# Changing a nanobody against an OmpR family regulator

Our target is a DNA-binding response regulator of the OmpR family, from Hyphomicrobiales.

Target sequence: MPNTLQNLNILIVEDEVITAMDVAATVEYAGGTVLGPCNSVQDALDLIEHNTIHAAILDVNLRDGDVWPLLERLRAHGIFVIVYSSAGLPKEMTKRHPGLSFFHKPMPHAVLARALINAF

Starting nanobody, numbered sequentially along the chain: QVQLQESGGGLVQAGGSLRLSCAASGITVSSVVGAWYRQTPGKQRERIAIILIDGSTSYVDSVKGRFTISRDDAKNTMYLQMNSLIPEDTAVYYCNLINYSPSKNEKFWGRGTQVTVSS

Computed backbone of the complex, before any changes:
């Protein structure tokens, strides 16, 4: 499919290496440009400061802190966010972000790519 | 109620230029993500340009260097400047505004405007 994610920058924040690489490959097969993948909140913040981000795929389970302030920053700047995690969303986050795209691990990663394509 | 109205389409000779306008009401153009799509009969709708809230832009390769997406906050209008047009650019062009705010993910579409590029 031509031009599905062409020239869109997709931030991937995921601390499990094989998952991160497979999600990145899936985004790249759809034509997207991967920023990262990175495994920490701080690396993600650095990428956000120095790059244009069109969308992000975030894991809840990160080694260096709470992903929720990162999510809130991205959504406040109008960036489409997918949460992809084996943990459930806390109820307060569901209430604050009723339109948030959430996918529970494991999923075929083409599902994530389709969600990105449908967002644009 | 959000309404989007495209204008500026029409017939143009190859090599020519057109500027499409997307006038918005019920939504502030500079507060959301903007995009232009196009569709030819029998094909899927194609995203060709996007403008983020911070003004950053991205284009698909087929239009990069020829098309420019922009917006005018005072007129609450998004634009697509199309230069060096070729017959392959013939399509219905749609504006799209997308609100990824914390409360909702909402997409709004215009009705489309025809662009026809003759050789």
């Amino acid at each position: 499919m031509p031009n599905t994610l062409q020239n869109l920058n997709i931030l991937i924040v995921e601390d499990e290496v094989i998952t991160a690489m497979d999600v990145a490959a899936t985004v790249e097969y759809a034509g997207g440009t991967v920023l990262g993948p990175c495994n920490s909140v701080q690396d993600a913040l650095d990428l956000i400061e120095h790059n244009t981000i069109h969308a992000a795929i975030l894991d809840v389970n990160l080694r260096d802190g709470d992903v929720w302030p990162l999510l809130e920053r991205l959504r406040a700047h109008g960036i489409f966010v997918i949460v992809y995690s084996s943990a459930g969303l806390p109820k307060e986050m569901t209430k604050r972000h009723p339109g948030l795209s959430f996918f529970h691990k494991p999923m075929p990663h083409a599902v994530l790519a389709r969600a990105l394509i449908n967002a644009f | 109620q959000v309404q989007l109205q495209e204008s500026g389409g029409g017939l143009v000779q190859a090599g020519g230029s057109l500027r499409l306008s997307c006038a918005a009401s019920g939504i502030t153009v500079s507060s959301v993500v903007g995009a232009w799509y196009r569709q030819t009969p029998g094909k899927q709708r194609e995203r060709i340009a996007i403008i983020l809230i911070d003004g950053s832009t991205s284009y698909v390769d087929s239009v990069k260097g020829r098309f420019t997406i922009s917006r005018d906050d005072a007129k609450n209008t998004m634009y697509l400047q199309m230069n060096s047009l070729i017959p392959e650019d013939t399509a219905v062009y749609y504006c799209n505004l997308i609100n990824y705010s914390p409360s909702k993910n909402e997409k709004f579409w215009g009705r489309g405007t025809q662009v026809t590029v003759s050789s």

Every structure and binding effect we discuss is computed rather than measured.

## K107H

We begin in the binder's CDR3 loop with K107H, which is predicted to bind far worse than the starting design. Lysine hydrogen bonds to the backbone of target N118, whereas the histidine candidate cannot be placed reliably on the target. The shorter side chain may lack the reach. The starting design remains the parent, our best design so far.

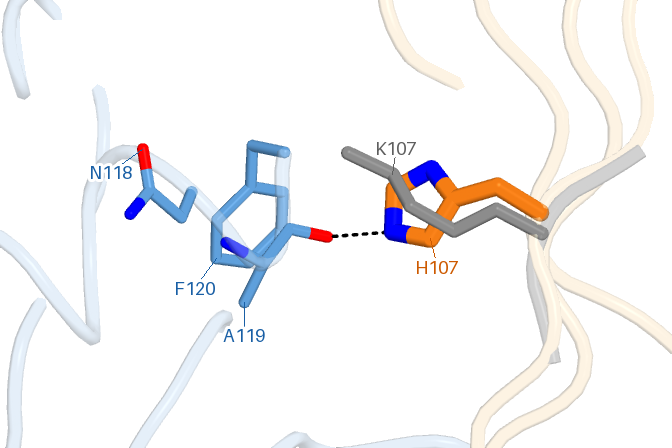
K107H beside target N118, A119 and F120, with the old side chain gray, the new one orange and target residues blue. Each close-up shows one of several predicted models, with close polar atoms joined by dashes; the description keeps to bonds found in a majority of the models.

## Y100I

Y100I, also in CDR3, is predicted to bind about as well as the parent. Tyrosine lies against target F80 and A119 and hydrogen bonds to the A119 backbone. Isoleucine gives up that bond and touches target G78 and F80.

Elsewhere, binder I50 and I98 gain packing on target H54 and F120, respectively, while binder S56 and D61 lose contacts. Gains and losses plausibly cancel, and we keep the parent.

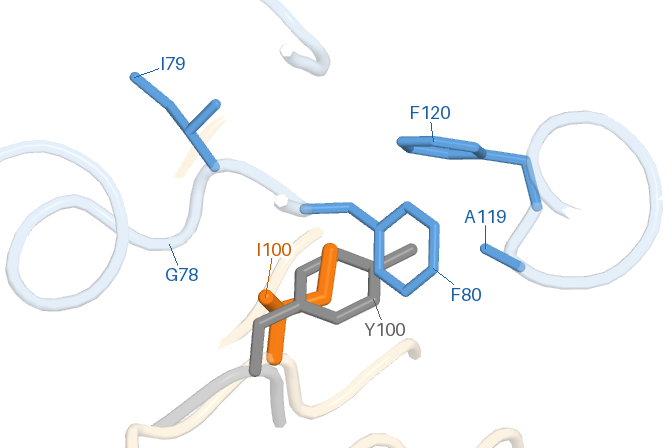
Y100I among target G78, F80, A119 and F120.

## K107I

With K107I, predicted binding is far worse. Isoleucine's side chain cannot replace lysine's hydrogen bond to the target N118 backbone, and no convincing complex emerges. Taken with the histidine result, this suggests that lysine's length, its charged tip or both matter here. K107 stays.

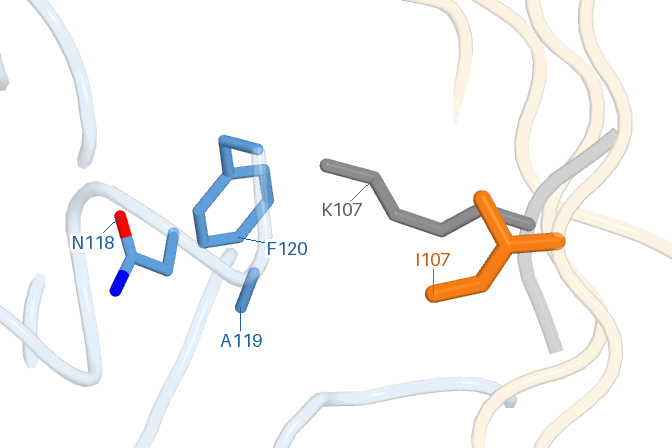
K107I overlaid on the parent's pose, near target N118, A119 and F120.

## S58E

Moving to CDR2, S58E is predicted to bind far worse. The small serine hydrogen bonds to the backbone of target N7; with glutamate, the binder's placement becomes uncertain. A longer, negatively charged side chain may be hard to accommodate so close to the target, and the change is dropped.

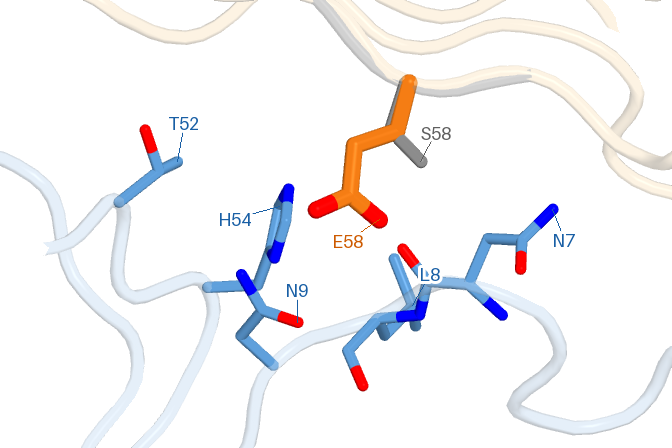
S58E overlaid on the parent's pose, near target N7, T52 and H54.

## Y100H

Y100H is predicted to bind better. Like tyrosine, histidine touches target F80 and hydrogen bonds to the A119 backbone. It also bonds to the target's G78 backbone and rests against G78 and F120. A compact ring with nitrogens that can donate or accept hydrogen bonds seems well suited to this mix of exposed backbone and aromatic side chains.

Other contacts shift too: binder S58 switches its hydrogen bond from target N7 to H54, and binder R47 gains a bond to N7. This candidate becomes the parent.

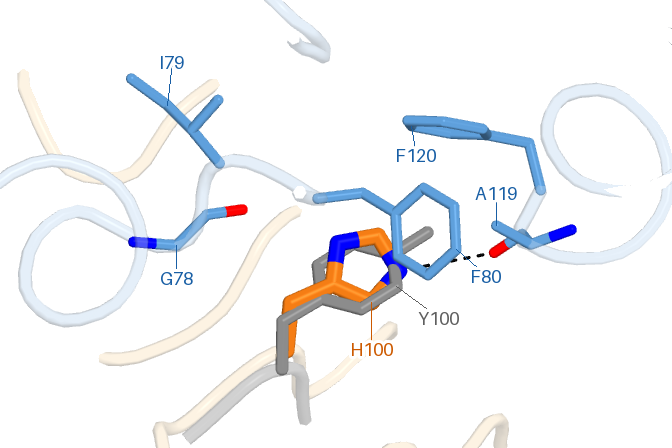
Y100H among target G78, F80, A119 and F120.

## P102V

P102V, in CDR3, leaves predicted binding essentially unchanged. Valine keeps the backbone hydrogen bond to target R75 but loses proline's packing against target R75 and H97. Binder S101 and N105 also lose hydrogen bonds, so this stretch of loop appears to tolerate some loosening. The parent stays.

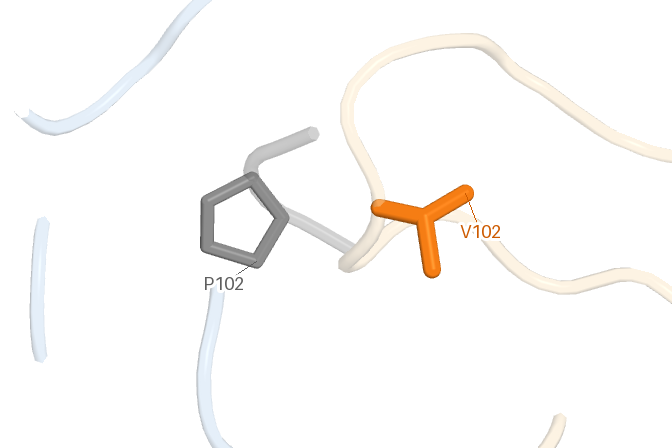
P102V with the parent overlaid on the new pose, and no target residue near enough to draw.

## S56H+S58T+Y59W

The CDR2 combination S56H+S58T+Y59W is predicted to bind much like the parent. Binder H56 leans on target T52, which serine only grazes. Binder T58 keeps the hydrogen bond to target H54 and adds packing, while the backbone of W59 bonds to target N7, which tyrosine scarcely reaches.

Against that, binder R47 loses its bond to target N7, and binder I50 leaves target F120. We do not carry the combination forward.

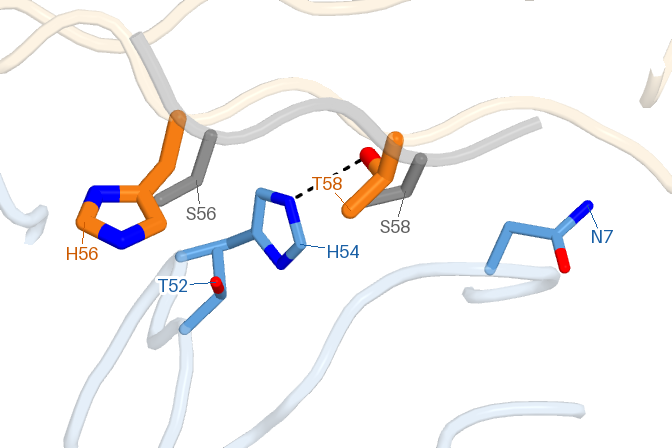
S58T and S56H beside target N7, T52 and H54.

## S58T

On its own, S58T is predicted to bind better. Threonine preserves serine's hydroxyl and its hydrogen bond to target H54, and with an extra methyl group it packs against target N7 and H54.

Binder I50 again loses contact with target F120, but this time binder R47 keeps its bond to N7. Apparently S56H and Y59W, taken together, offset threonine's benefit in the previous candidate. The parent now carries S58T+Y100H.

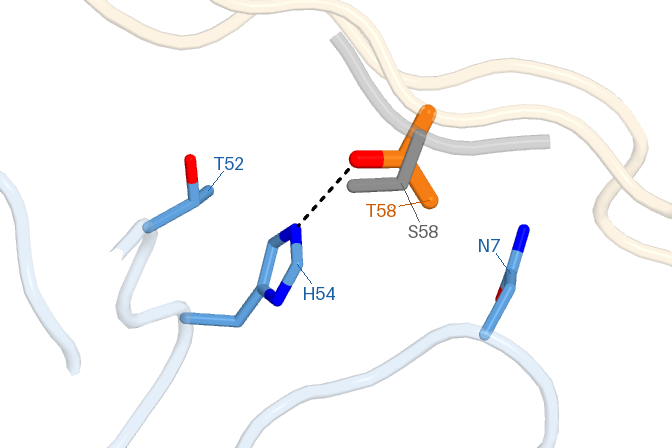
S58T beside target N7, T52 and H54.

## I53L+P102A+S103T

I53L+P102A+S103T, spanning CDR2 and CDR3, is predicted to bind better. Leucine extends isoleucine's contact with target H77 to G78. Alanine retains the backbone bond to target R75 while shedding proline's packing. Threonine settles against target P98, which serine only brushes.

The added nonpolar contacts may explain the gain, but this comparison cannot assign it to any one change. All three enter the parent.

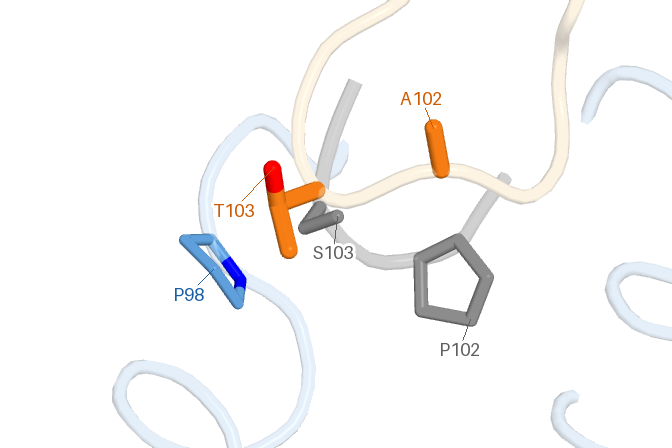
P102A and S103T near target P98, with the earlier binder overlaid on the new pose.

## T58V

T58V is predicted to bind far worse. Valine has nearly threonine's shape, with a methyl in place of the hydroxyl. It still touches target N7 and H54 and even reaches L8, but the hydrogen bond to H54 disappears, as does the bond from binder R47 to target N7. We infer that filling the space is not enough without the hydroxyl, and T58 stays.

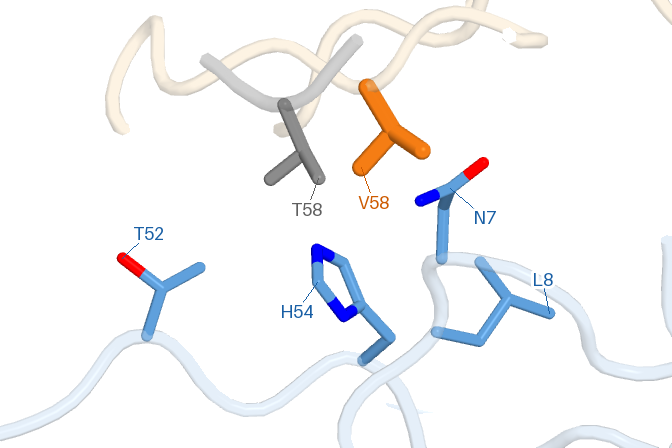
T58V beside target N7, L8, T52 and H54.

## T103S

The reversion T103S makes little difference to predicted binding. In this setting serine, like threonine, touches target P98, and its backbone also hydrogen bonds to that of target G99. The earlier combined gain therefore probably owes more to I53L, P102A or both. The parent keeps T103.

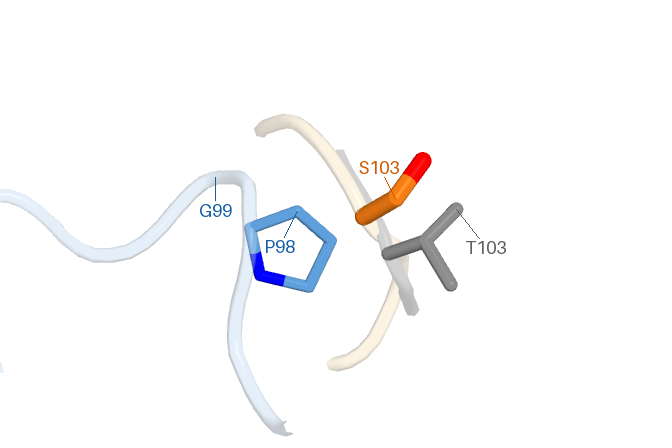
T103S beside target P98 and G99.

## L53Q

L53Q is predicted to bind worse. Leucine sits against target H77 and G78, whereas glutamine makes only glancing contact with them and with A76. Its polar amide may prefer water to a surface that a nonpolar side chain covers readily. We retain L53.

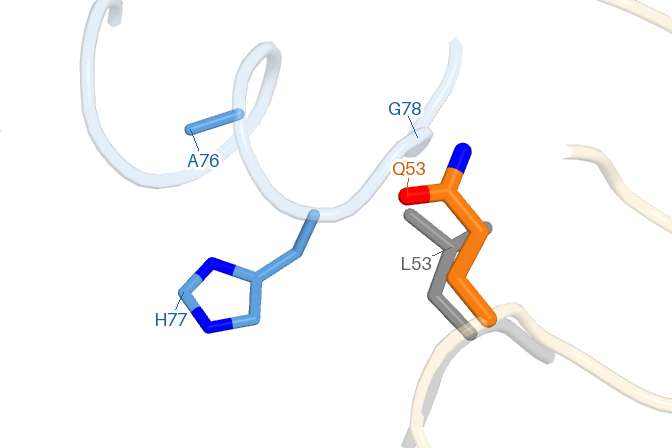
L53Q beside target A76, H77 and G78.

## L53F+H100E+S101N

For L53F+H100E+S101N, predicted binding is far worse. In the parent, L53 touches target H77 and G78, S101 touches target R75, and H100 bonds to the target backbone at G78, F80 and A119.

The candidate has no dependable pose to compare. Charged glutamate cannot donate hydrogen bonds as histidine does, which makes it a suspect, but the other changes may contribute. The parent stands.

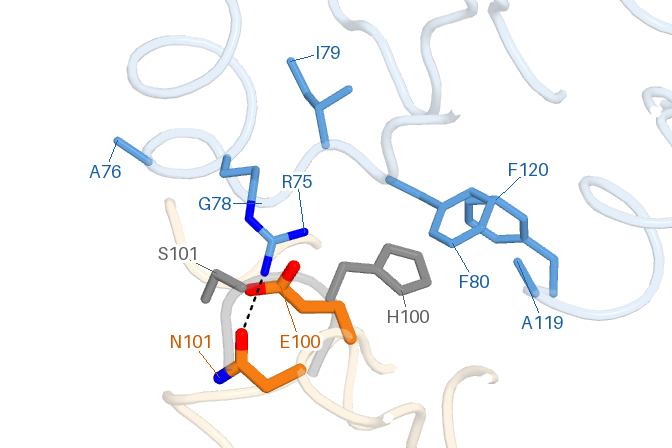
H100E and S101N near target R75, G78, F80 and A119.

## L53T+T58S+H100L

L53T+T58S+H100L is predicted to bind far worse, and no bound arrangement can be trusted. Chemically, the changes shrink the side chain facing target H77, remove the methyl near target N7 and H54, and eliminate histidine's hydrogen bonding groups. We cannot separate those costs, and none of the changes is kept.

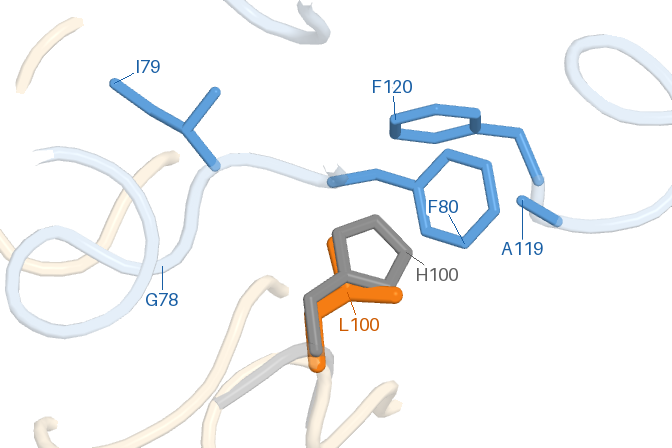
H100L among target G78, F80, A119 and F120.

## S56R+T58D+S101N

S56R+T58D+S101N is predicted to bind far worse. New hydrogen bonds do appear: binder R56 reaches the backbone of target I48 and N51, where serine merely skims T52, and binder N101 bonds to target R75 in place of serine's packing.

However, aspartate loses threonine's bond to target H54, binder L52 also leaves H54, and binder T103 leaves target P98. The new bonds seem unable to repay those losses, though no single change can be blamed. We stay with the parent.

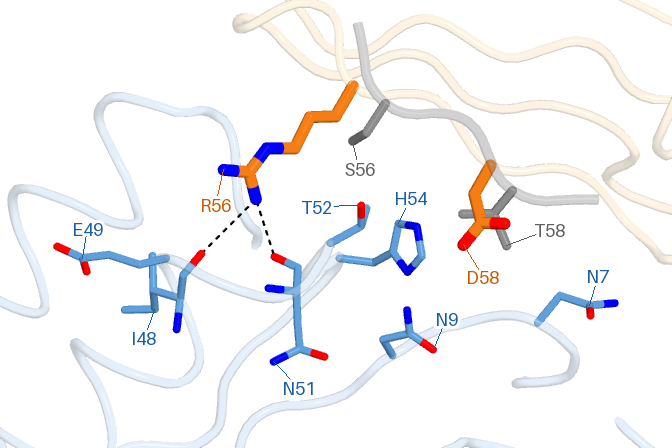
T58D and S56R near target N7, I48, N51 and H54.

## H100Y

Restoring tyrosine with H100Y is predicted to bind far worse. Tyrosine still packs against target G78, I79 and F80 and bonds to the A119 backbone, and its own backbone bonds to target R75. But histidine's bonds to the target's G78 and F80 backbone are gone, and both this position and binder I98 lose contact with target F120. The larger ring seems a poorer match for the backbone groups here, so H100 stays.

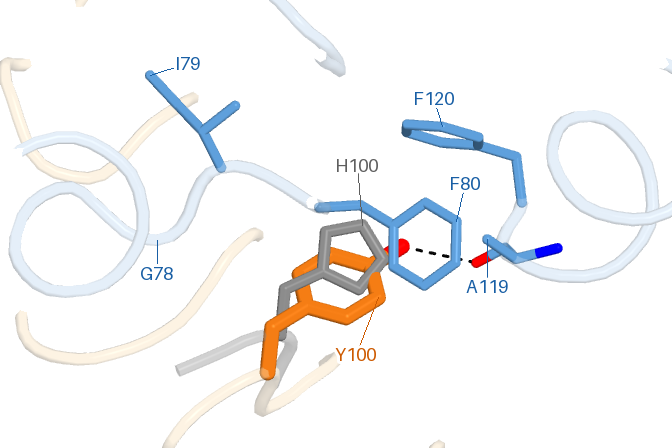
H100Y among target G78, I79, F80, A119 and F120.

## I53L+S58T+Y100H+P102A+S103T

The best design overall carries I53L+S58T+Y100H+P102A+S103T. It is predicted to bind far better than the starting nanobody, with a confidently modelled interface.

Final sequence: QVQLQESGGGLVQAGGSLRLSCAASGITVSSVVGAWYRQTPGKQRERIAIILLDGSTTYVDSVKGRFTISRDDAKNTMYLQMNSLIPEDTAVYYCNLINHSATKNEKFWGRGTQVTVSS

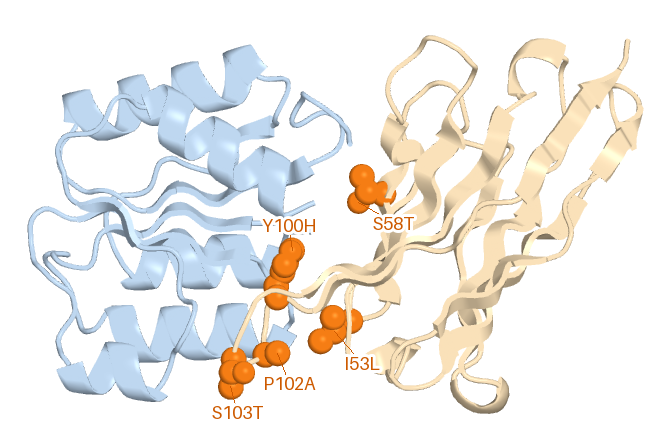
The whole final complex, with the target pale blue, the binder pale orange and side chains that differ from the start as orange spheres.

So what does this target want? The predictions favor an interface carried by binder positions 58, 100 and 107. Threonine at 58 combines a hydroxyl for target H54 with snug packing. Histidine at 100 bonds to exposed target backbone while touching F80 and F120. Lysine at 107 supplies a long hydrogen bond donor for the target N118 backbone.

In support, the predictions favor a nonpolar side chain such as leucine at binder position 53, against target H77 and G78. Framework residues Y37 and R47 also hydrogen bond to the target, though no candidate changes them. Binder positions 102 and 103 tolerate the small side chains tried.

The predictions argue against replacing K107 with histidine or isoleucine, putting valine or an acidic residue at 58, placing glutamine at 53, or returning to tyrosine at 100. They favor preserving the central hydrogen bonds over adding new contacts at their expense.